# Shaping a minibinder for an archaeal HicB antitoxin

A lone cysteine stands out at this binding site, set in a helix studded with glutamates, beside strands rich in small and polar residues. The target is a type II toxin-antitoxin system HicB family antitoxin from a Candidatus Woesearchaeota archaeon, possibly just one domain of it.

Target sequence: MAKELILTVIVKKEQGGYSSWCPELDVASQGDSVEEAKINLKEAVECHVETMVEQGDIDLLLDMLGITKEQLKKKFIIPESFSGTFDIALSI

The starting design is a 73-residue minibinder: SRRALNRLRRIVLRLIRFYRPYFTEDEFRRIFEAVADLDDLRKLRDLADIFNRAVRDGDYRDLGRELEAVLAQ

Predicted structure:
């Protein structure tokens, strides 16, 4: 039975395309569109997690995600992550 | 696994192409050809991590040098 790991994606406009970033696992990707950058990031994150598991780096994976082995037993694993915005005054 | 290795190689080659403008012609050719034949999962992960750091920090100035250092190991 497959587990679901819920992760964050941040996409930024770059010169010549878009970059994407998964802050929980510090994995990055790219694309020619926002959607492509998200799809490519999902692929890169899946590969990153798979290679960590194959190389026995489970404890490191849990540490990066900020979750416990008990939380890993759940069907939906949601690392605690918070985002928001704030403003500054800009005197130009 | 071989599937993970082939997938990671493709991901890294795509990153090299995307960041093509940050390489000299000679750097690009050497790096792309070396990665295209690379069957070392640990090295492929190390190469991907260089890109991960570069994108996180918005700093691409040393891509060629860092990638070649991993490939020379």
């Amino acid at each position: 039975m497959a587990k679901e790991l819920i992760l964050t994606v941040i996409v930024k406009k770059e010169q010549g395309g878009y970059s994407s970033w998964c802050p929980e696992l510090d994995v990055a990707s790219q694309g020619d569109s926002v959607e492509e950058a998200k799809i490519n990031l999902k692929e890169a994150v899946e590969c990153h997690v798979e290679t960590m598991v194959e190389q026995g780096d489970i404890d490191l994976l849990l540490d990066m995600l900020g979750i416990t082995k008990e939380q890993l037993k759940k069907k939906f694993i949601i690392p605690e992550s918070f985002s928001g915005t704030f403003d500054i005054a800009l005197s130009i | 696994s071989r599937r993970a290795l082939n997938r990671l190689r493709r991901i890294v080659l795509r990153l090299i192409r995307f960041y093509r403008p940050y390489f000299t012609e000679d750097e690009f050719r050497r790096i792309f050809e070396a990665v295209a034949d690379l069957d070392d999962l640990r090295k492929l992960r190390d190469l991907a991590d260089i890109f991960n750091r570069a994108v996180r920090d918005g700093d691409y100035r040393d891509l060629g040098r860092e990638l070649e250092a991993v490939l020379a190991q």

Every structure and binding outcome here is computed, and nothing has been measured. Each variant carries one or two substitutions in the binder and is compared with the reference, the best design up to that point. The first reference is the starting design, which the model cannot place on the target with confidence.

## The binder's first and third helices and a neighboring loop

The first variant changes Tyr60 to Met, in a binder loop, and predicted affinity stays about the same. A flexible chain replaces the aromatic ring and its hydroxyl, but neither design has a reliable placement from which to read contacts. The starting design remains the reference.

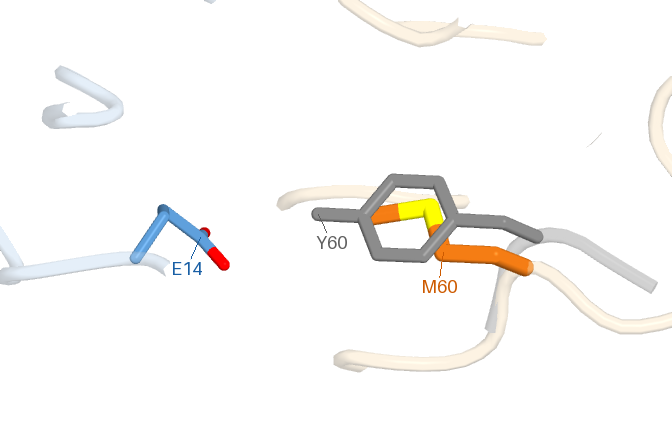
Tyr60 to Met near target Glu14, with the old side chain in gray, the new one in orange and target residues in blue. Dashes in these pictures mark polar contacts in a single prediction; the text follows the consensus of the predictions, so the two can differ.

With Arg56 to Glu, in the third helix, the modelled interaction gets weaker. Reversing a positive charge may be unhelpful against such an acidic site, although the binding geometry is uncertain both before and after.

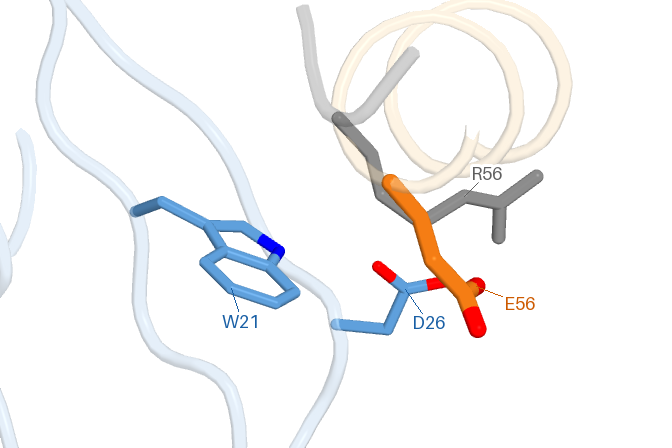
Arg56 to Glu, shown with target Trp21 and Asp26.

Arg14 to Leu, in the first helix, decreases predicted affinity. Leucine suits a helix but offers no charge or side-chain hydrogen bonds. The complex is still unresolved, so no particular lost contact can be blamed.

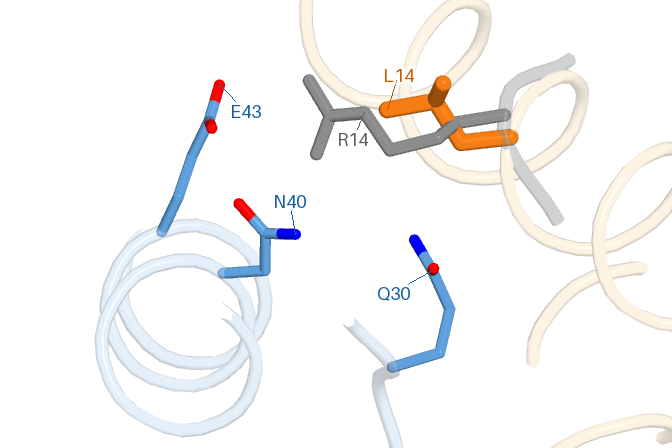
Arg14 to Leu, with target Gln30, Asn40 and Glu43.

The next variant pairs Leu8 to Phe with Phe18 to Leu, and the modelled interaction weakens. In effect, an aromatic ring moves toward the start of the first helix. The model gives no dependable contacts, and the two effects cannot be separated.

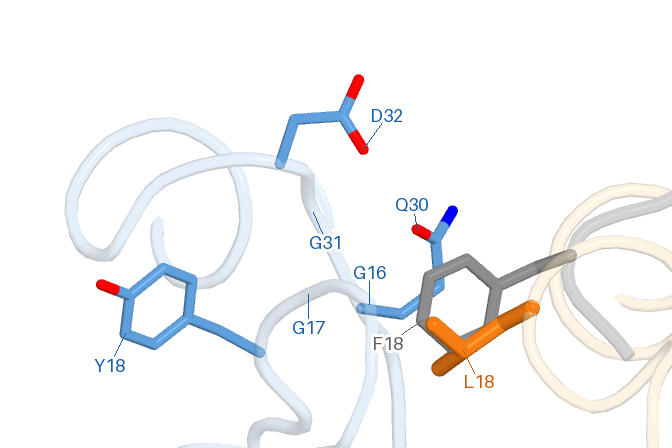
Phe18 to Leu beside target Gly16, Gly17, Tyr18, Gln30, Gly31 and Asp32.

Combining Arg7 to Tyr in the first helix with Arg42 to Gln in the third lowers predicted affinity. Both remove a positive charge, which might reduce attraction to the target. Placement remains uncertain, and either substitution could be responsible.

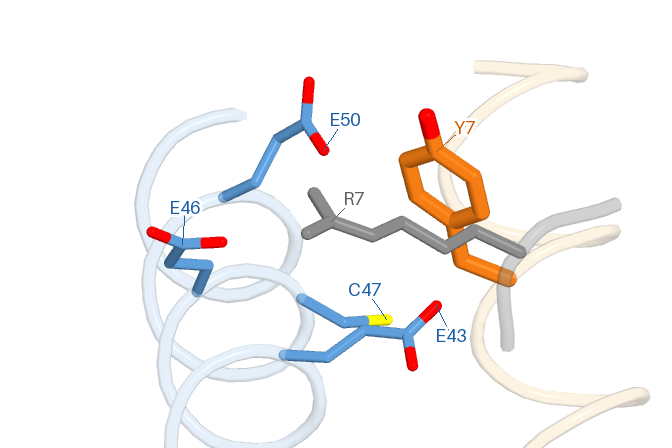
Arg7 to Tyr alongside target Glu43, Glu46, Cys47 and Glu50.

Leu41 to Glu, in the third helix, also makes the modelled interaction weaker. An acid in place of a hydrophobic side chain could disturb the binder's own packing or repel the target's acids. There are no trustworthy contacts to decide between these explanations.

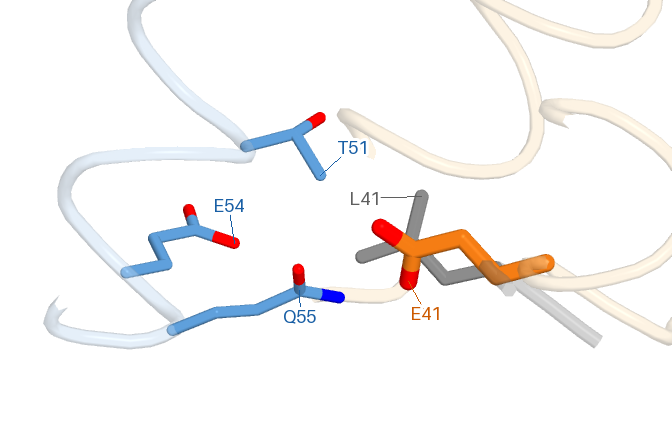
Leu41 to Glu, with target Thr51, Glu54 and Gln55.

For Arg45 to Met, one turn further along, predicted affinity is essentially unchanged. Methionine keeps a long chain while dropping the charge. In this poorly placed binder, then, not every arginine loss carries a cost.

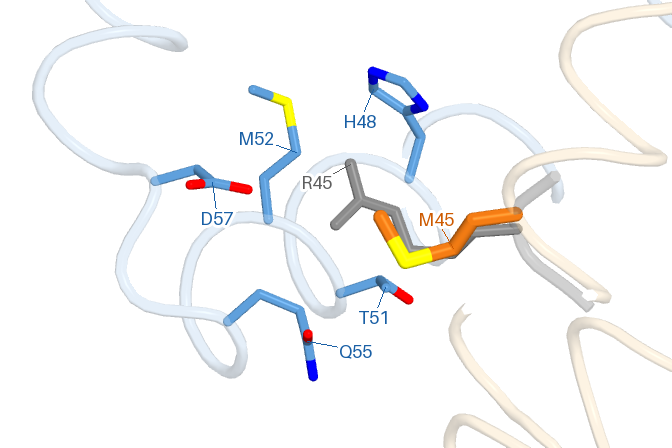
Arg45 to Met among target His48, Thr51, Met52, Gln55 and Asp57.

Leu8 to Ile together with Phe18 to Tyr leaves the modelled interaction about as strong as before. Both are conservative, keeping position 8 aliphatic and position 18 aromatic. That may explain the tolerance, though the complex stays uncertain and opposing effects could cancel.

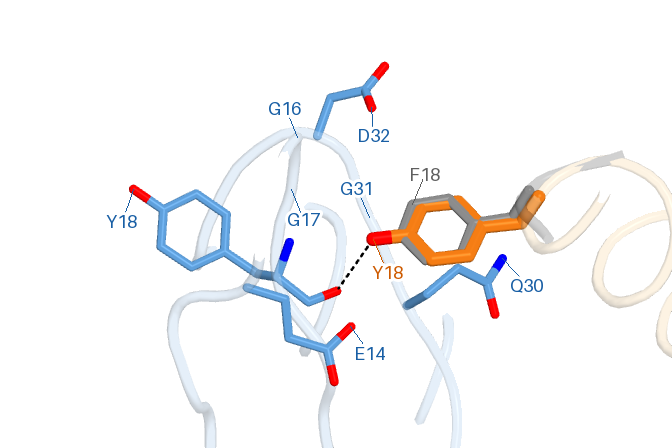
Phe18 to Tyr, shown with target Glu14, Gly16, Gly17, Tyr18, Gln30, Gly31 and Asp32.

Changing Arg10 to Asp in the first helix makes little difference to predicted affinity. The arginine's contacts cannot be read from the reference, and the aspartate finds no consistent partner on the target. Its lack of engagement may be why the charge reversal is tolerated.

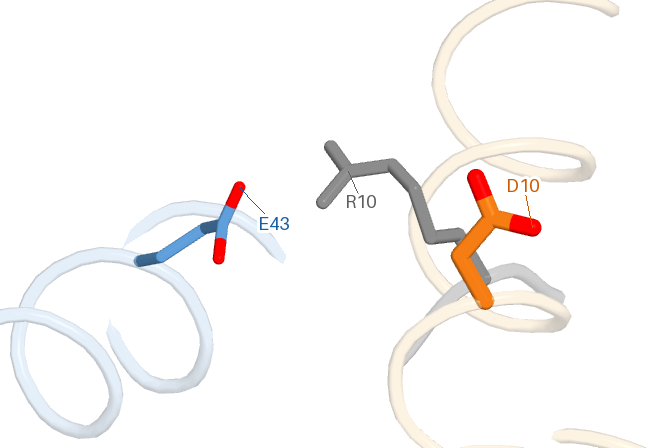
Arg10 to Asp near target Glu43.

When the substitution is Leu8 to Glu, predicted affinity decreases. Neither complex is well defined, but the earlier tolerance of isoleucine, as part of a pair, suggests that this position prefers an aliphatic side chain to an acid.

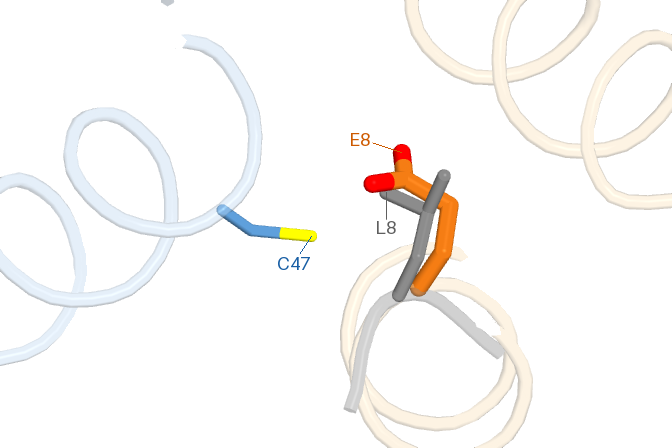
Leu8 to Glu, with target Cys47.

Arg56 to Ala weakens the modelled interaction, again without a clear binding geometry. Since glutamate also costs something here, the likely common cause is the loss of arginine's charge or reach. None of these substitutions is carried forward.

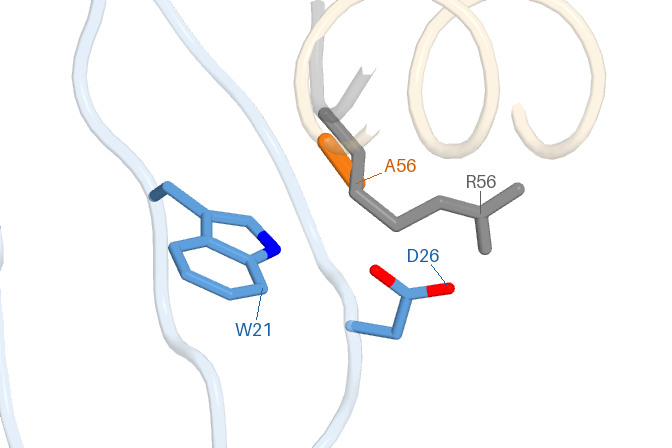
Arg56 to Ala beside target Trp21 and Asp26.

## The first helix and the target surface along it

With Leu15 to Asp, predicted affinity increases greatly. The model now places the binder confidently, and Asp15 forms a hydrogen bond with Gln30 on a target strand. A carboxylate can accept a hydrogen bond from glutamine's amide, which leucine's side chain cannot do, and this pairing plausibly helps fix the helix in position. Even an acidic site can accommodate an acid that has a suitable local partner. This variant becomes the reference.

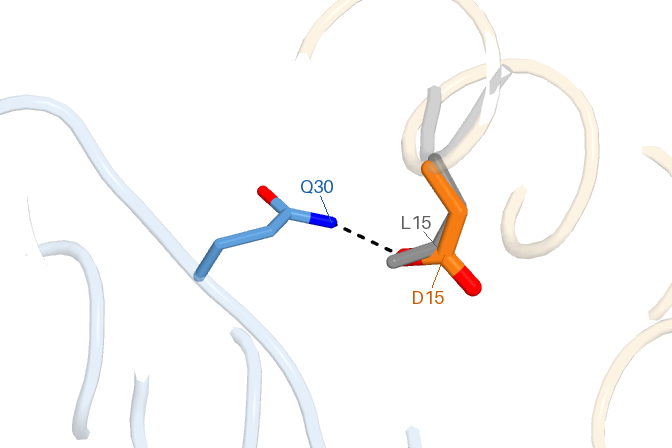
Leu15 to Asp, shown with target Gln30.

At the binder's N-terminus, Ser1 to Thr decreases predicted affinity. Like serine, threonine hydrogen-bonds to target Glu54 through its backbone and side chain, and it also packs against that residue. Further away, binder Tyr19 loses its packing against target Gln30. The local contacts do not explain the decline, and Ser1 stays.

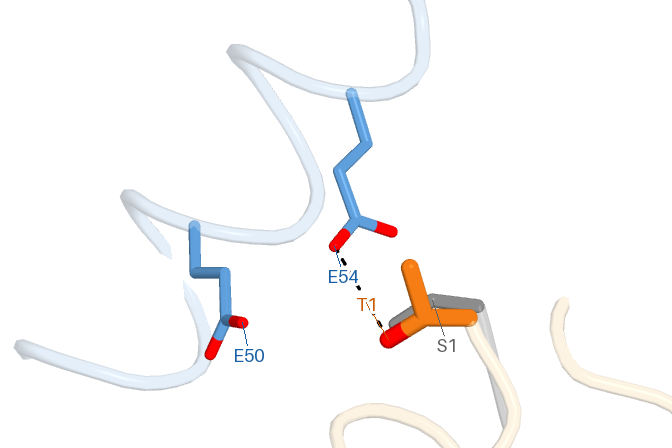
Ser1 to Thr near target Glu50 and Glu54.

Phe18 to Val combined with Leu41 to Asp makes the modelled interaction much weaker. In the reference, Phe18 rests against target Gly17, Gln30 and Gly31, while Leu41 only grazes target Thr51 and Gln55. The variant can no longer be placed reliably. Glycines leave backbone exposed for a flat ring to cover, and valine may be too short to do so. However, an acid at position 41 was already unfavorable on its own, so either substitution or both could be at fault.

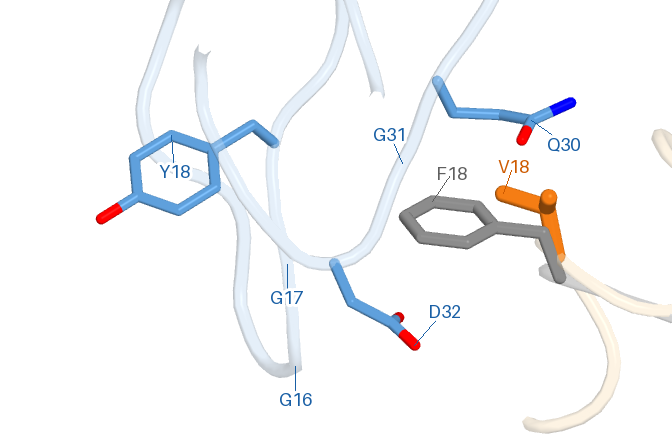
Phe18 to Val, with the variant laid onto the earlier design's pose beside target Gly16, Gly17, Tyr18, Gln30, Gly31 and Asp32.

Predicted affinity falls with Tyr19 to Phe. Tyrosine packs against target Gln30, whereas phenylalanine keeps no regular contact with the target. The only chemical difference is a hydroxyl, which may supply reach or polarity that suits this spot. The Asp15 design remains the reference.

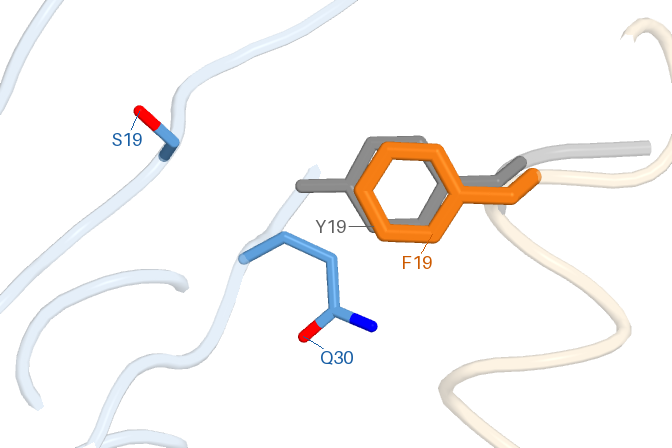
Tyr19 to Phe, with target Ser19 and Gln30.

Ala4 to Leu strengthens the modelled interaction. Alanine packs only against target Glu50, while leucine also reaches Cys47, Thr51 and Glu54 along the target helix. The cysteine, the threonine methyl and the glutamates' carbon stems offer a nonpolar patch, and covering it probably accounts for the gain. Binder Tyr19 loses its packing against target Gln30 here too, so that contact is evidently dispensable in this design. Leu4 joins Asp15 in the new reference.

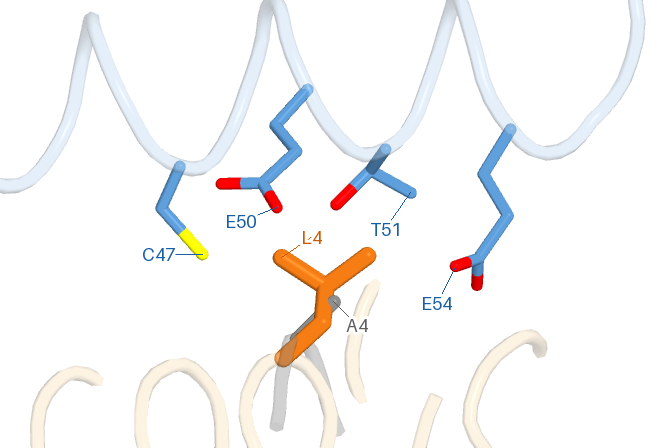
Ala4 to Leu against target Cys47, Glu50, Thr51 and Glu54.

## The target's strands and loops

Asn52 to Trp, in the third helix, sharply decreases predicted affinity. Asparagine hydrogen-bonds to the backbone of target Asp26 and Ala28 and packs against Asp26 and Val27. Tryptophan keeps the Ala28 bond and packs against target Val27, Ala28 and His48, but gives up Asp26.

Elsewhere, binder Phe18 trades its contact with target Gly17 for Gly31, and binder Tyr60 loses a hydrogen bond to target Glu14. A compact amide can both donate and accept hydrogen bonds along a strand edge, while the bulky indole only donates and seems to nudge the binder out of position. Asn52 is retained.

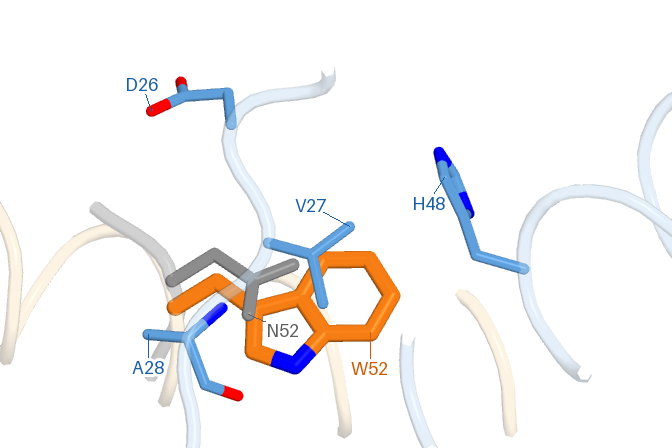
Asn52 to Trp, shown with target Asp26, Val27, Ala28 and His48.

Pro21 to His in the first helix, together with Phe28 to Tyr in the second, increases predicted affinity. Neither original residue touches the target consistently. His21 just brushes Gln15 in a target loop, and Tyr28 still has no lasting contact, so the interface does little to explain the gain. Replacing a proline might steady the helix, but neither substitution is tested alone. Both are kept.

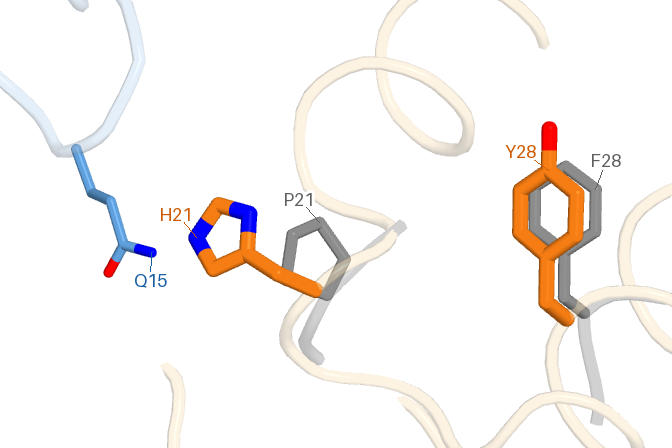
Pro21 to His and Phe28 to Tyr, with target Gln15.

## The assembled interface

That last variant is the best design overall, carrying Ala4 to Leu, Leu15 to Asp, Pro21 to His and Phe28 to Tyr. Its predicted affinity is far higher than that of the starting design, and its interface is modelled with confidence.

Final sequence: SRRLLNRLRRIVLRDIRFYRHYFTEDEYRRIFEAVADLDDLRKLRDLADIFNRAVRDGDYRDLGRELEAVLAQ

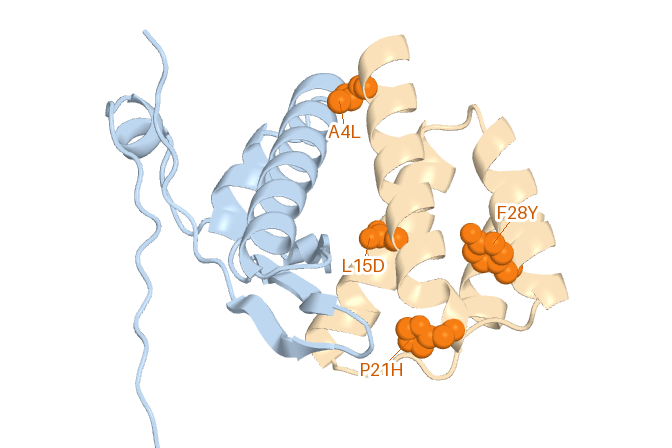
The whole final complex, with the target in pale blue, the binder in pale orange and side chains that differ from the start as orange spheres.

## What this target wants

Along the target helix, the predictions favor a nonpolar strip bordered by positive charge. Binder Leu4, Leu8 and Ile11 cover target Cys47 and its surroundings. Binder Arg3, Arg7, Arg10 and Arg14 form salt bridges with the row made by target Glu43, Glu46 and Glu50, and binder Ser1 hydrogen-bonds to target Glu54. Binder Arg45 engages target Thr51, Gln55 and Asp57.

On the strands, the predictions favor precisely fitting polar groups: binder Asp15 for target Gln30, and binder Asn52 for the backbone of target Asp26 and Ala28. Around these, the ring of binder Phe18 covers target Gly16 and Gly17, and binder Val55 rests on target Ser19 and Ala28. Binder Arg56 pairs with target Asp26 while lying against Trp21, and binder Tyr60 hydrogen-bonds to target Glu14. Replacing Arg10, Arg45 or Tyr60 makes little difference in the poorly placed starting design, so their importance in the final complex is uncertain.

The predictions argue against acids at binder positions 8 and 41, removing the arginine at 14 or 56, threonine at 1 and phenylalanine at 19. Shrinking the ring at 18 is suspect, though it is only tried alongside other substitutions. Extra bulk is favored where leucine can cover the patch at position 4, and strongly disfavored where tryptophan displaces the small amide at 52.